# Questions at the surface of a Streptomyces ferredoxin

What stands out on this patch of the target? Arg102, a long, positively charged side chain on a helix, with Arg105 close by. The target is a ferredoxin from Streptomyces, a small protein of the electron-carrying kind. Around the two arginines lie greasy residues: Leu78, Val101, Met104 and Leu109, with Tyr75 at one side and a loop of Ser91, Ala92 and Ala93 at the other.

Target sequence: MAETTTPTDVPTGALPLPLPALGMLSDAHRRGSRCAWCSTALTAETAVDAGERTAEDGGQLFPRGCRRCAAVAAYRLLQQHAPACDVCKVSAACPTAVAAVRLMREGGL

What meets it? A minibinder of 77 residues, mostly helical. In its second helix, Asp26 forms salt bridges with target Arg102 and Arg105, while Trp29, Leu30 and Phe33 cover the greasy ground. In its third helix, Ser47 and Ile51 meet target Gln79, and Phe58 lies against the Ser91 to Ala93 loop.

Starting binder sequence: GETRRLLLELIRLVRDFEAVSEEEEDVQWLAKFVIKQIIQNPQVSPSQVGIMRALIAFFRRRARRRGGRRKKKKKKR

A model of the two together, with the target as the first chain:
Amino acid sequence: MAETTTPTDVPTGALPLPLPALGMLSDAHRRGSRCAWCSTALTAETAVDAGERTAEDGGQLFPRGCRRCAAVAAYRLLQQHAPACDVCKVSAACPTAVAAVRLMREGGL
Amino acid sequence: GETRRLLLELIRLVRDFEAVSEEEEDVQWLAKFVIKQIIQNPQVSPSQVGIMRALIAFFRRRARRRGGRRKKKKKKR
């Protein structure tokens, strides 16, 4: 199952964090007002962008998370990304990996 | 086993590595984090093996760029 880790429509600048199954997300999670993983309410200062994406029905999703959950998701992304990325196979410093490490550090891992 | 060999090699490379850029600092931090995760939970997944291999390659490549890998010089002391 490839989707859980990489959205198909990745915007520049936002790391596409692996989300829970979309059927588990409420409208608040899809709009980014609550953390996609722990459901805590988010503010502009606390929210981490999890990468907007398009649902199969064409609706746009703007998922976000708290710093801690985003950090855990960034490590999951890295675990899935590194084996499949040719850049990571020769270097652990590809832009995706660096962004993931940055989120991991910011979330206190 | 091979997992233990990879872990020991990564530990050695990270310990001896002098990071000189933010990129290298981030990658060294990641290596230390991965080492800690595996020591705390030794049941290593294939994904973690893949990460270890990528990290080892990174540090080995950076060591080669610094000319410390192969020195063709007279063995004279």
């Amino acid at each position: 199952m490839a989707e859980t880790t990489t959205p198909t429509d990745v915007p520049t600048g936002a790391l596409p964090l692996p989300l829970p199954a979309l059927g588990m997300l409420s409208d608040a999670h899809r709009r980014g007002s609550r953390c996609a993983w722990c459901s805590t309410a988010l503010t502009a200062e606390t929210a981490v962008d999890a990468g907007e994406r398009t649902a199969e029905d064409g609706g746009q999703l703007f998922p976000r998370g708290c710093r801690r959950c985003a950090a855990v998701a960034a490590y999951r992304l890295l675990q899935q990304h590194a084996p499949a990325c040719d850049v990571c196979k020769v270097s652990a410093a590809c832009p995706t990996a660096v962004a993931a490490v940055r989120l991991m550090r910011e979330g206190g891992l | 086993g091979e997992t233990r060999r990879l872990l020991l090699e990564l530990i050695r490379l990270v310990r001896d590595f002098e990071a000189v850029s933010e990129e290298e600092e981030d990658v060294q931090w990641l290596a230390k984090f991965v080492i800690k995760q595996i020591i705390q939970n030794p049941q290593v997944s294939p994904s973690q093996v893949g990460i270890m291999r990528a990290l080892i390659a990174f540090f080995r490549r950076r060591a080669r760029r610094r000319g410390g890998r192969r020195k063709k010089k007279k063995k004279k002391r």

How far can the answers be trusted? Every structure here is modelled, and every change in binding is a computer's forecast, not an observation. Each candidate is compared with the parent, the best design so far.

## The Ser91 to Ala93 loop and the arginine edge

Q: Would swapping the parent for the Val14Ala/Glu23Ile/Phe58Asp candidate improve our hit against the target?

A: Yes, a plain improvement is predicted, and the candidate becomes the new parent. Phe58 lies against target Ser91, Ala92 and Ala93; Asp58 keeps the first two and adds a hydrogen bond to the backbone of Ala92. An acid can satisfy exposed backbone polarity where phenylalanine's ring cannot, which may help. Ile23 touches Ala93 only lightly, and residue 14 has no steady contact in either form. The three substitutions are not separated, so none earns the credit alone.

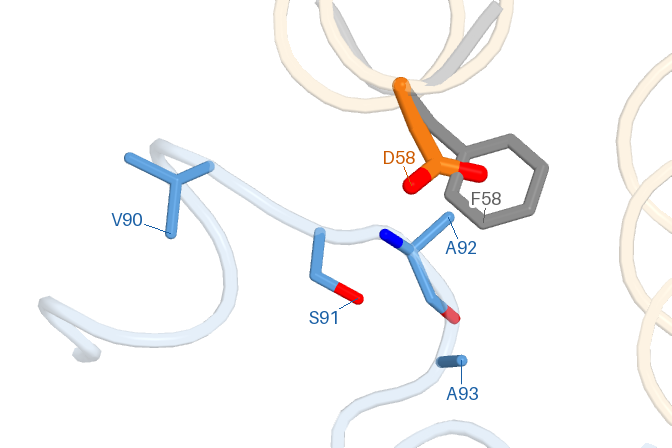
Phe58Asp beside target Val90, Ser91, Ala92 and Ala93, with the old side chain gray, the new one orange and the target's residues blue. The close-ups each come from a single predicted structure, whose polar contacts are dashed; only those that persist from model to model count as bonds in the text.

Q: Does Glu22Gln/Glu25Met/Arg61Phe strengthen how the binder holds onto the target?

A: No, binding is predicted to get much weaker, so the parent stays. Residues 22 and 25 only graze target Arg102 and Arg105, before and after. Arg61 loses its hydrogen bond to the backbone of target Val90, since phenylalanine's hydrocarbon ring cannot replace it, and Asp26 no longer rests against Arg102. These changes look too small to account for so large a drop, so the contacts leave it partly unexplained.

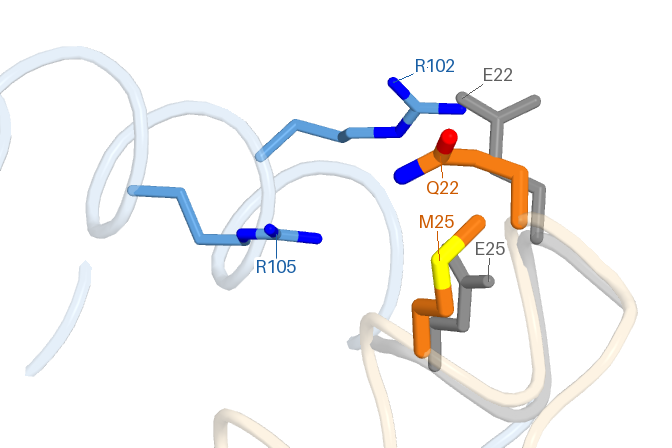
Glu22Gln and Glu25Met beside target Arg102 and Arg105.

Q: Does Glu22Leu/Glu25Ser/Ala54Gly give this binder better affinity for the target than the parent has?

A: No, about equal affinity is predicted, and the parent is kept. Leu22 drops a faint contact with target Arg102, and Ser25 still skims Arg105. Gly54 lies loosely along Cys88 to Ala92, where Ala54 touches only Cys88. Meanwhile the unchanged Glu24 gains a salt bridge with Arg105. That new pairing of opposite charges may offset the two acids lost nearby, though the set cannot prove it.

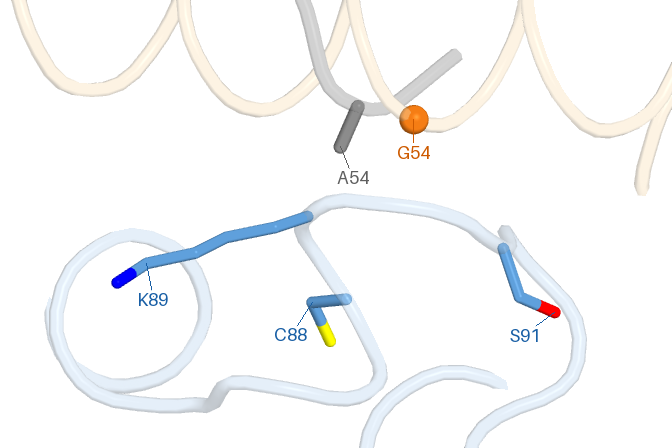
Ala54Gly beside target Cys88, Lys89 and Ser91.

Q: If Thr3Ala/Glu24Asp/Arg61Ala were the only difference from the parent, would binding remain the same?

A: No, it would decrease, by a plain margin in the prediction, and the parent stands. Residues 3 and 24 have no steady contact with the target in either version. The one listed change is at residue 61, where the arginine's hydrogen bond to the backbone of target Val90 disappears. Alanine has no polar side chain to replace it, so this loss may contribute, but the other two substitutions are not ruled out.

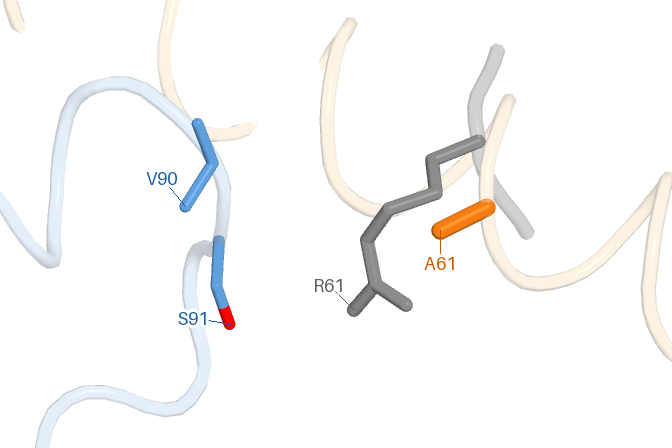
Arg61Ala beside target Val90 and Ser91.

Q: Would swapping the parent for the Glu25Trp/Asp26Trp candidate improve our hit against the target?

A: No, a large setback is predicted, and the parent remains. Asp26 sits in the second helix against target Val101 and Arg102, with salt bridges to Arg102 and Arg105; Glu25 merely grazes Arg105. With two tryptophans, the model cannot place the binder with confidence, so there are no new contacts to read. The likely problem is charge: tryptophan is neutral and cannot form Asp26's salt bridges.

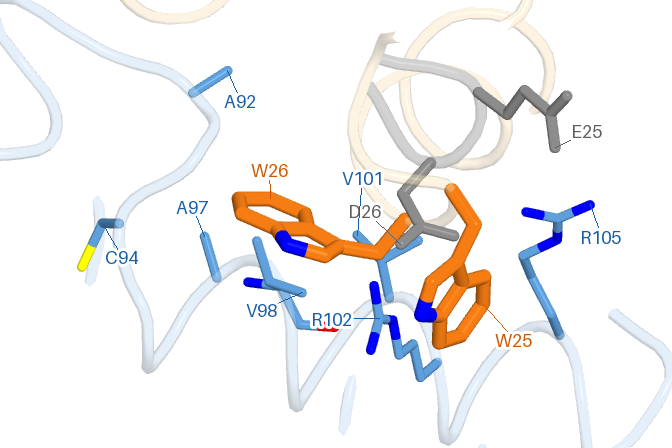
Glu25Trp and Asp26Trp, laid onto the parent's pose, beside target Ala92, Cys94, Ala97, Val98, Val101, Arg102 and Arg105.

## The pocket of Tyr75, Met104 and Leu109

Q: Does Phe33Met/Ser47Gln strengthen how the binder holds onto the target?

A: No, binding is predicted to get far weaker, and the parent is retained. Phe33 nestles among target Tyr75, Met104 and Leu109, while Ser47 rests against Gln79 and hydrogen-bonds to its backbone. The candidate has no dependable docked position. Methionine is greasy but lacks a flat aromatic ring, so it may fill the pocket less well. Ser47 changes too, so the blame cannot be assigned to either residue.

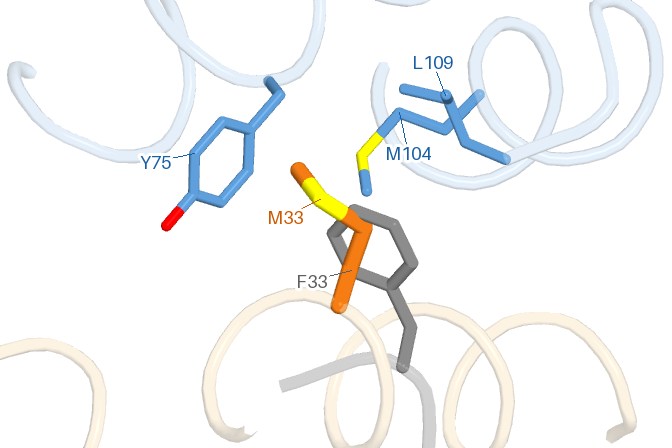
Phe33Met beside target Tyr75, Met104 and Leu109.

Q: Does Phe33Ser/Ser45Glu give this binder better affinity for the target than the parent has?

A: No, much poorer affinity is predicted, and the parent holds its place. Phe33 again leaves the pocket of Tyr75, Met104 and Leu109, this time for a small, polar side chain. Ser45, in a loop, only brushes target Gln79. The model finds no reliable placement for the pair. Serine offers little greasy surface to this pocket, which probably matters more than the faint contact at residue 45, though the two are not tested apart.

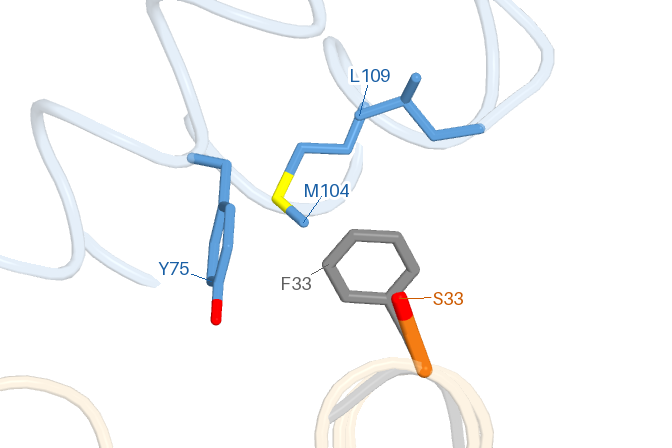
Phe33Ser, laid onto the parent's pose, beside target Tyr75, Met104 and Leu109.

## The arginine edge and Ala92

Q: If Asp26Pro/Arg61Ala were the only difference from the parent, would binding remain the same?

A: No, it would decrease sharply, according to the prediction, and the parent is unchanged. In the parent, Asp26 bridges to target Arg102 and Arg105, and Arg61 hydrogen-bonds to the backbone of Val90. The candidate's position on the target is too uncertain to interpret. Proline carries no charge to answer the arginines, a likely reason for the loss, although the Arg61 substitution may add to it.

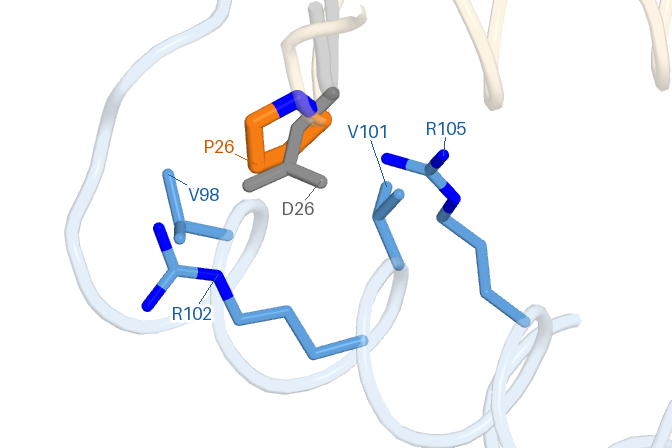
Asp26Pro, laid onto the parent's pose, beside target Val98, Val101, Arg102 and Arg105.

Q: Would swapping the parent for the Glu22Leu/Leu55Ala candidate improve our hit against the target?

A: No, a large setback is predicted, and the parent carries on. Leu55, in the third helix, lies against target Ala92, whereas Glu22 has only a light contact with Arg102. The candidate cannot be docked with confidence. Alanine is much smaller than leucine and probably covers Ala92 less well. Glu22Leu also sits in the earlier candidate predicted to bind about equally, which points toward residue 55 without isolating it.

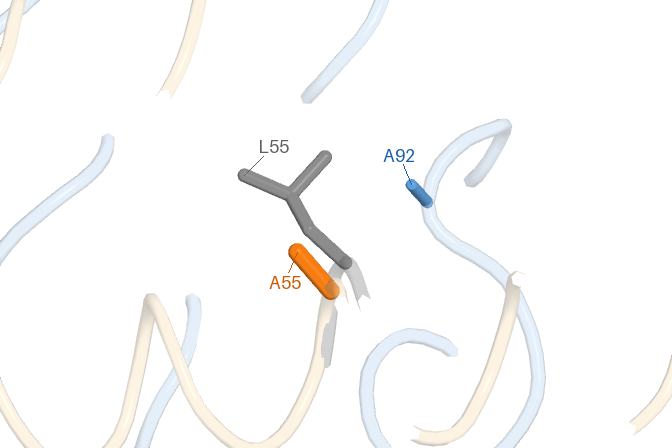
Leu55Ala, laid onto the parent's pose, beside target Ala92.

## The greasy strip and its polar rim

Q: Does Trp29Ile/Gln37Thr strengthen how the binder holds onto the target?

A: No, binding is predicted to get far weaker, and the parent stays in place. Trp29 spans target Val101, Met104, Arg105 and Leu109, more residues than most of its neighbors reach; Gln37 only skims Tyr75. No trustworthy arrangement emerges for the candidate. Isoleucine is greasy but considerably smaller, so it probably cannot cover the same ground. Gln37Thr seems a lesser suspect, though not an excluded one.

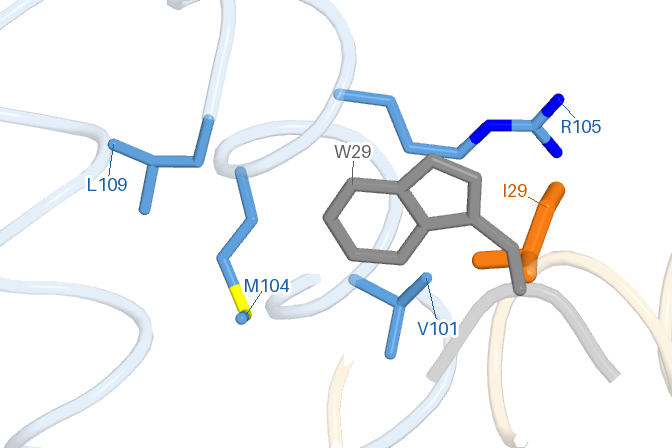
Trp29Ile, laid onto the parent's pose, beside target Val101, Met104, Arg105 and Leu109.

Q: Does Glu22Arg/Val34Tyr/Arg61Leu give this binder better affinity for the target than the parent has?

A: No, plainly poorer affinity is predicted, and the parent is kept. Tyr34 gains a firmer contact with target Tyr75, but Arg22 comes close to Arg102 and Arg105, and like charges repel, a probable cost. Leu61 also loses the hydrogen bond to the backbone of Val90, and the unchanged Gln48 loses its hydrogen bond to Tyr75. Elsewhere, Ile51 moves from Gln79 to Ala82, and Asp58 gains a hydrogen bond to the backbone of Ala93. The shares of the three substitutions remain unknown.

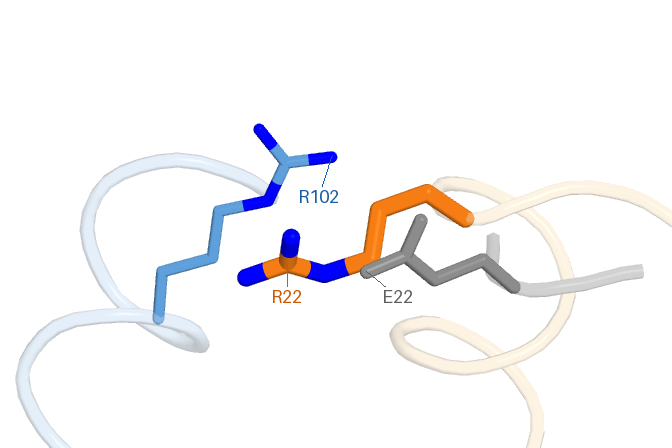
Glu22Arg beside target Arg102.

Q: If Gln48Glu/Asp58Glu/Arg69Ser were the only difference from the parent, would binding remain the same?

A: No, it would decrease greatly, by the model's estimate, and the parent is not replaced. Gln48 hydrogen-bonds to target Tyr75; Glu48 only grazes Tyr75 and Gln79. Glu58 keeps contact with Ala92 but loses Ser91 and the hydrogen bond to the Ala92 backbone. It has the same charge as aspartate but is longer, so length may matter here. Residue 69 has no steady contact either way. Arg61 shifts its hydrogen bond to the Lys89 backbone, evidently without rescuing the candidate.

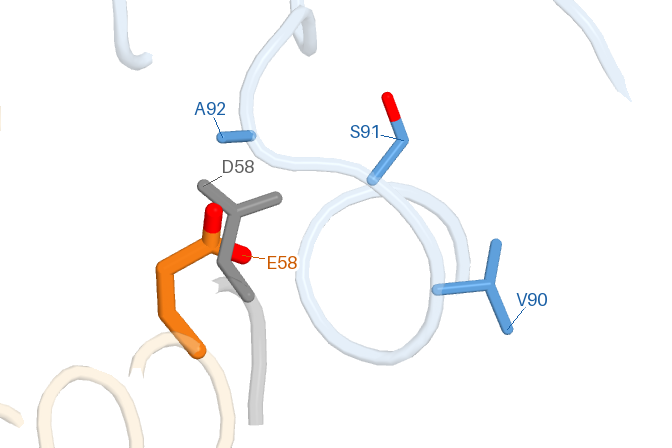
Asp58Glu beside target Val90, Ser91 and Ala92.

## Cys88 and the surrounding contacts

Q: Would swapping the parent for the Ala54Ser/Arg61Ala candidate improve our hit against the target?

A: Yes, a plain improvement is predicted, and this candidate becomes the new parent. Ala54 only skims target Cys88, while Ser54 hydrogen-bonds to its backbone. Serine is small yet polar, so it can plausibly add that bond without crowding the site. Ala61 gives up the arginine's hydrogen bond to the Val90 backbone, and Asp26 keeps its salt bridges while resting less on Arg102. The gain belongs to the pair, since neither substitution is tried alone.

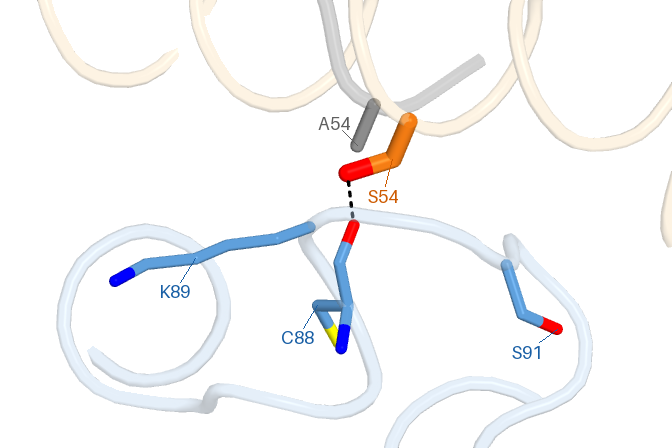
Ala54Ser beside target Cys88, Lys89 and Ser91.

Q: Does Glu25Asp/Asp26Ala strengthen how the binder holds onto the target?

A: No, binding is predicted to get far weaker, and the parent stays. Here the model does show new contacts: Ala26 still rests against target Val101, but both salt bridges, to Arg102 and Arg105, are gone. Alanine has no charge, and that loss is the likeliest cause. Asp25 also gives up a faint touch on Arg105, and Gln48 loses its hydrogen bond to Tyr75, so the case against residue 26 is strong but not isolated.

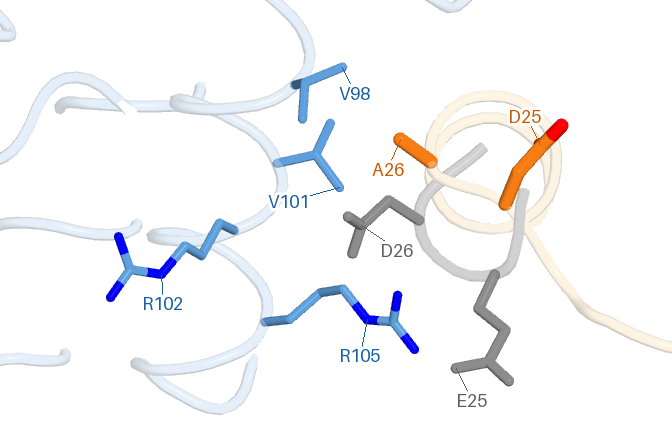
Glu25Asp and Asp26Ala beside target Val98, Val101, Arg102 and Arg105.

Q: Does Glu22Gln/Phe33Arg/Asp58Met give this binder better affinity for the target than the parent has?

A: No, much poorer affinity is predicted, and the parent remains. Phe33 fills the space by target Tyr75, Met104 and Leu109, and Asp58 hydrogen-bonds to Ser91 and to the backbone of Ala92. Glu22 only grazes Arg102. The candidate's docking is unresolved. A charged arginine suits a greasy pocket poorly, a probable contributor, but methionine also removes the acid at residue 58, and the effects cannot be split.

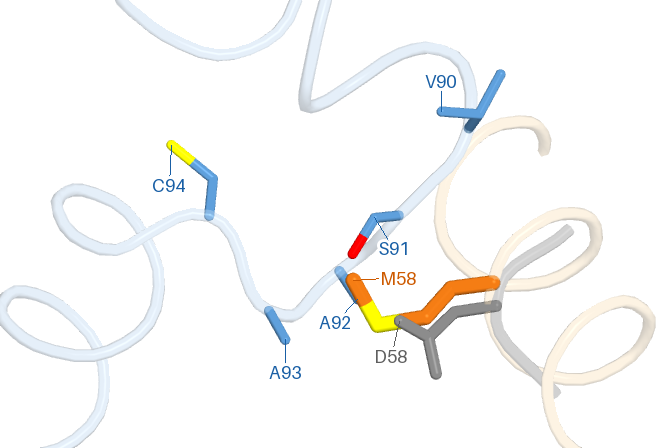
Asp58Met, laid onto the parent's pose, beside target Val90, Ser91, Ala92, Ala93 and Cys94.

Q: If Glu25Asp/Gln48Glu were the only difference from the parent, would binding remain the same?

A: No, it would decrease, plainly but not drastically, in the prediction, and the parent is retained. Residue 25 skims target Arg105 in both versions. Gln48 loses its hydrogen bond to Tyr75, and Glu48 is left with light touches on Tyr75 and Gln79. Exchanging a neutral amide for a charged acid seems to suit this spot less well, though Glu25Asp may also contribute.

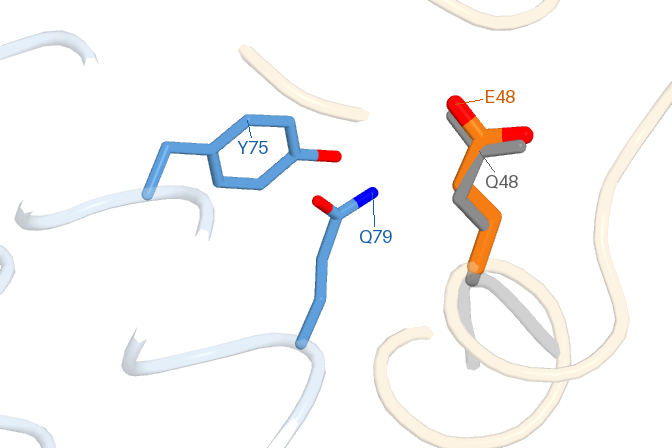
Gln48Glu beside target Tyr75 and Gln79.

Q: Would swapping the parent for the Leu30Arg/Ser45Asp candidate improve our hit against the target?

A: No, a large setback is predicted, and the parent is unchanged. Leu30 lies against target Leu78 and Val101, and Ser45 only brushes Gln79. The model gives no clear placement for the candidate. Arginine would bring a positive charge to a greasy spot, which probably costs more than it returns, with some doubt left by the change at residue 45.

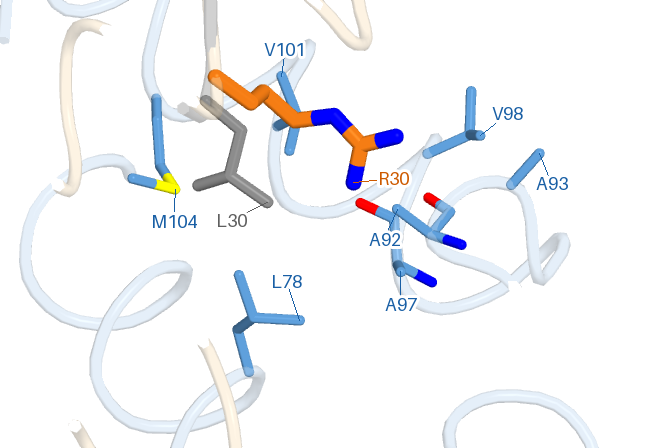
Leu30Arg, laid onto the parent's pose, beside target Leu78, Ala92, Ala93, Ala97, Val98, Val101 and Met104.

## The complete interface

Which design comes out best? The Ala54Ser/Arg61Ala candidate, which also carries Val14Ala, Glu23Ile and Phe58Asp. It is predicted to bind far better than the starting design.

Best binder sequence: GETRRLLLELIRLARDFEAVSEIEEDVQWLAKFVIKQIIQNPQVSPSQVGIMRSLIADFRARARRRGGRRKKKKKKR

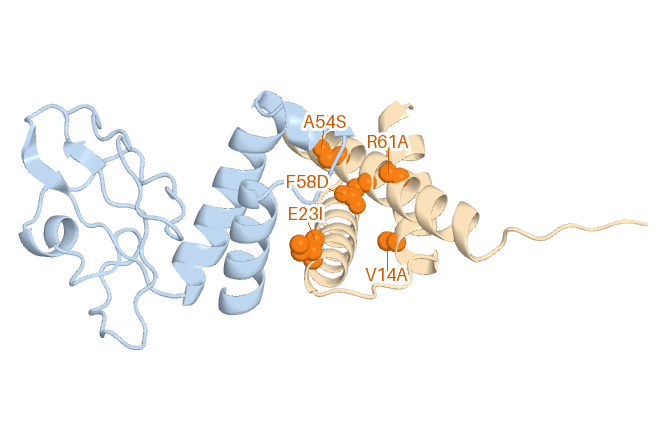
The whole final complex, with the target pale blue, the binder pale orange and the side chains that differ from the start shown as orange spheres.

## What this target wants from a binder

Which positions carry the interface? The predictions favor an acid at residue 26, facing target Arg102 and Arg105: tryptophan, proline and alanine there all appear in candidates predicted to be far worse. They also favor large greasy side chains along the same helix, with tryptophan at 29, leucine at 30 and phenylalanine at 33. Methionine, serine and arginine at 33 all belong to sharply weaker candidates. Leucine at 55, against Ala92, looks similarly valuable.

Where does polarity help? At the rim, in small and well-matched doses. Aspartate at 58 and serine at 54 each arrive in an improved candidate and hydrogen-bond to target backbone, at Ala92 and Cys88. Glutamine at 48 appears better than glutamate, which features in two weaker candidates. Serine at 47 keeps a hydrogen bond to the Gln79 backbone, though its one replacement is tried alongside a change at Phe33.

What is best avoided? Positive charge near the target's arginines or in the greasy strip, and loss of the acid at 26. Residue 61 is less clear: alanine appears in both weaker and stronger candidates, so its hydrogen bond seems dispensable in the right company. Every substitution here is tried alongside at least one other, so these lessons are well-supported leads within the predictions, not isolated effects.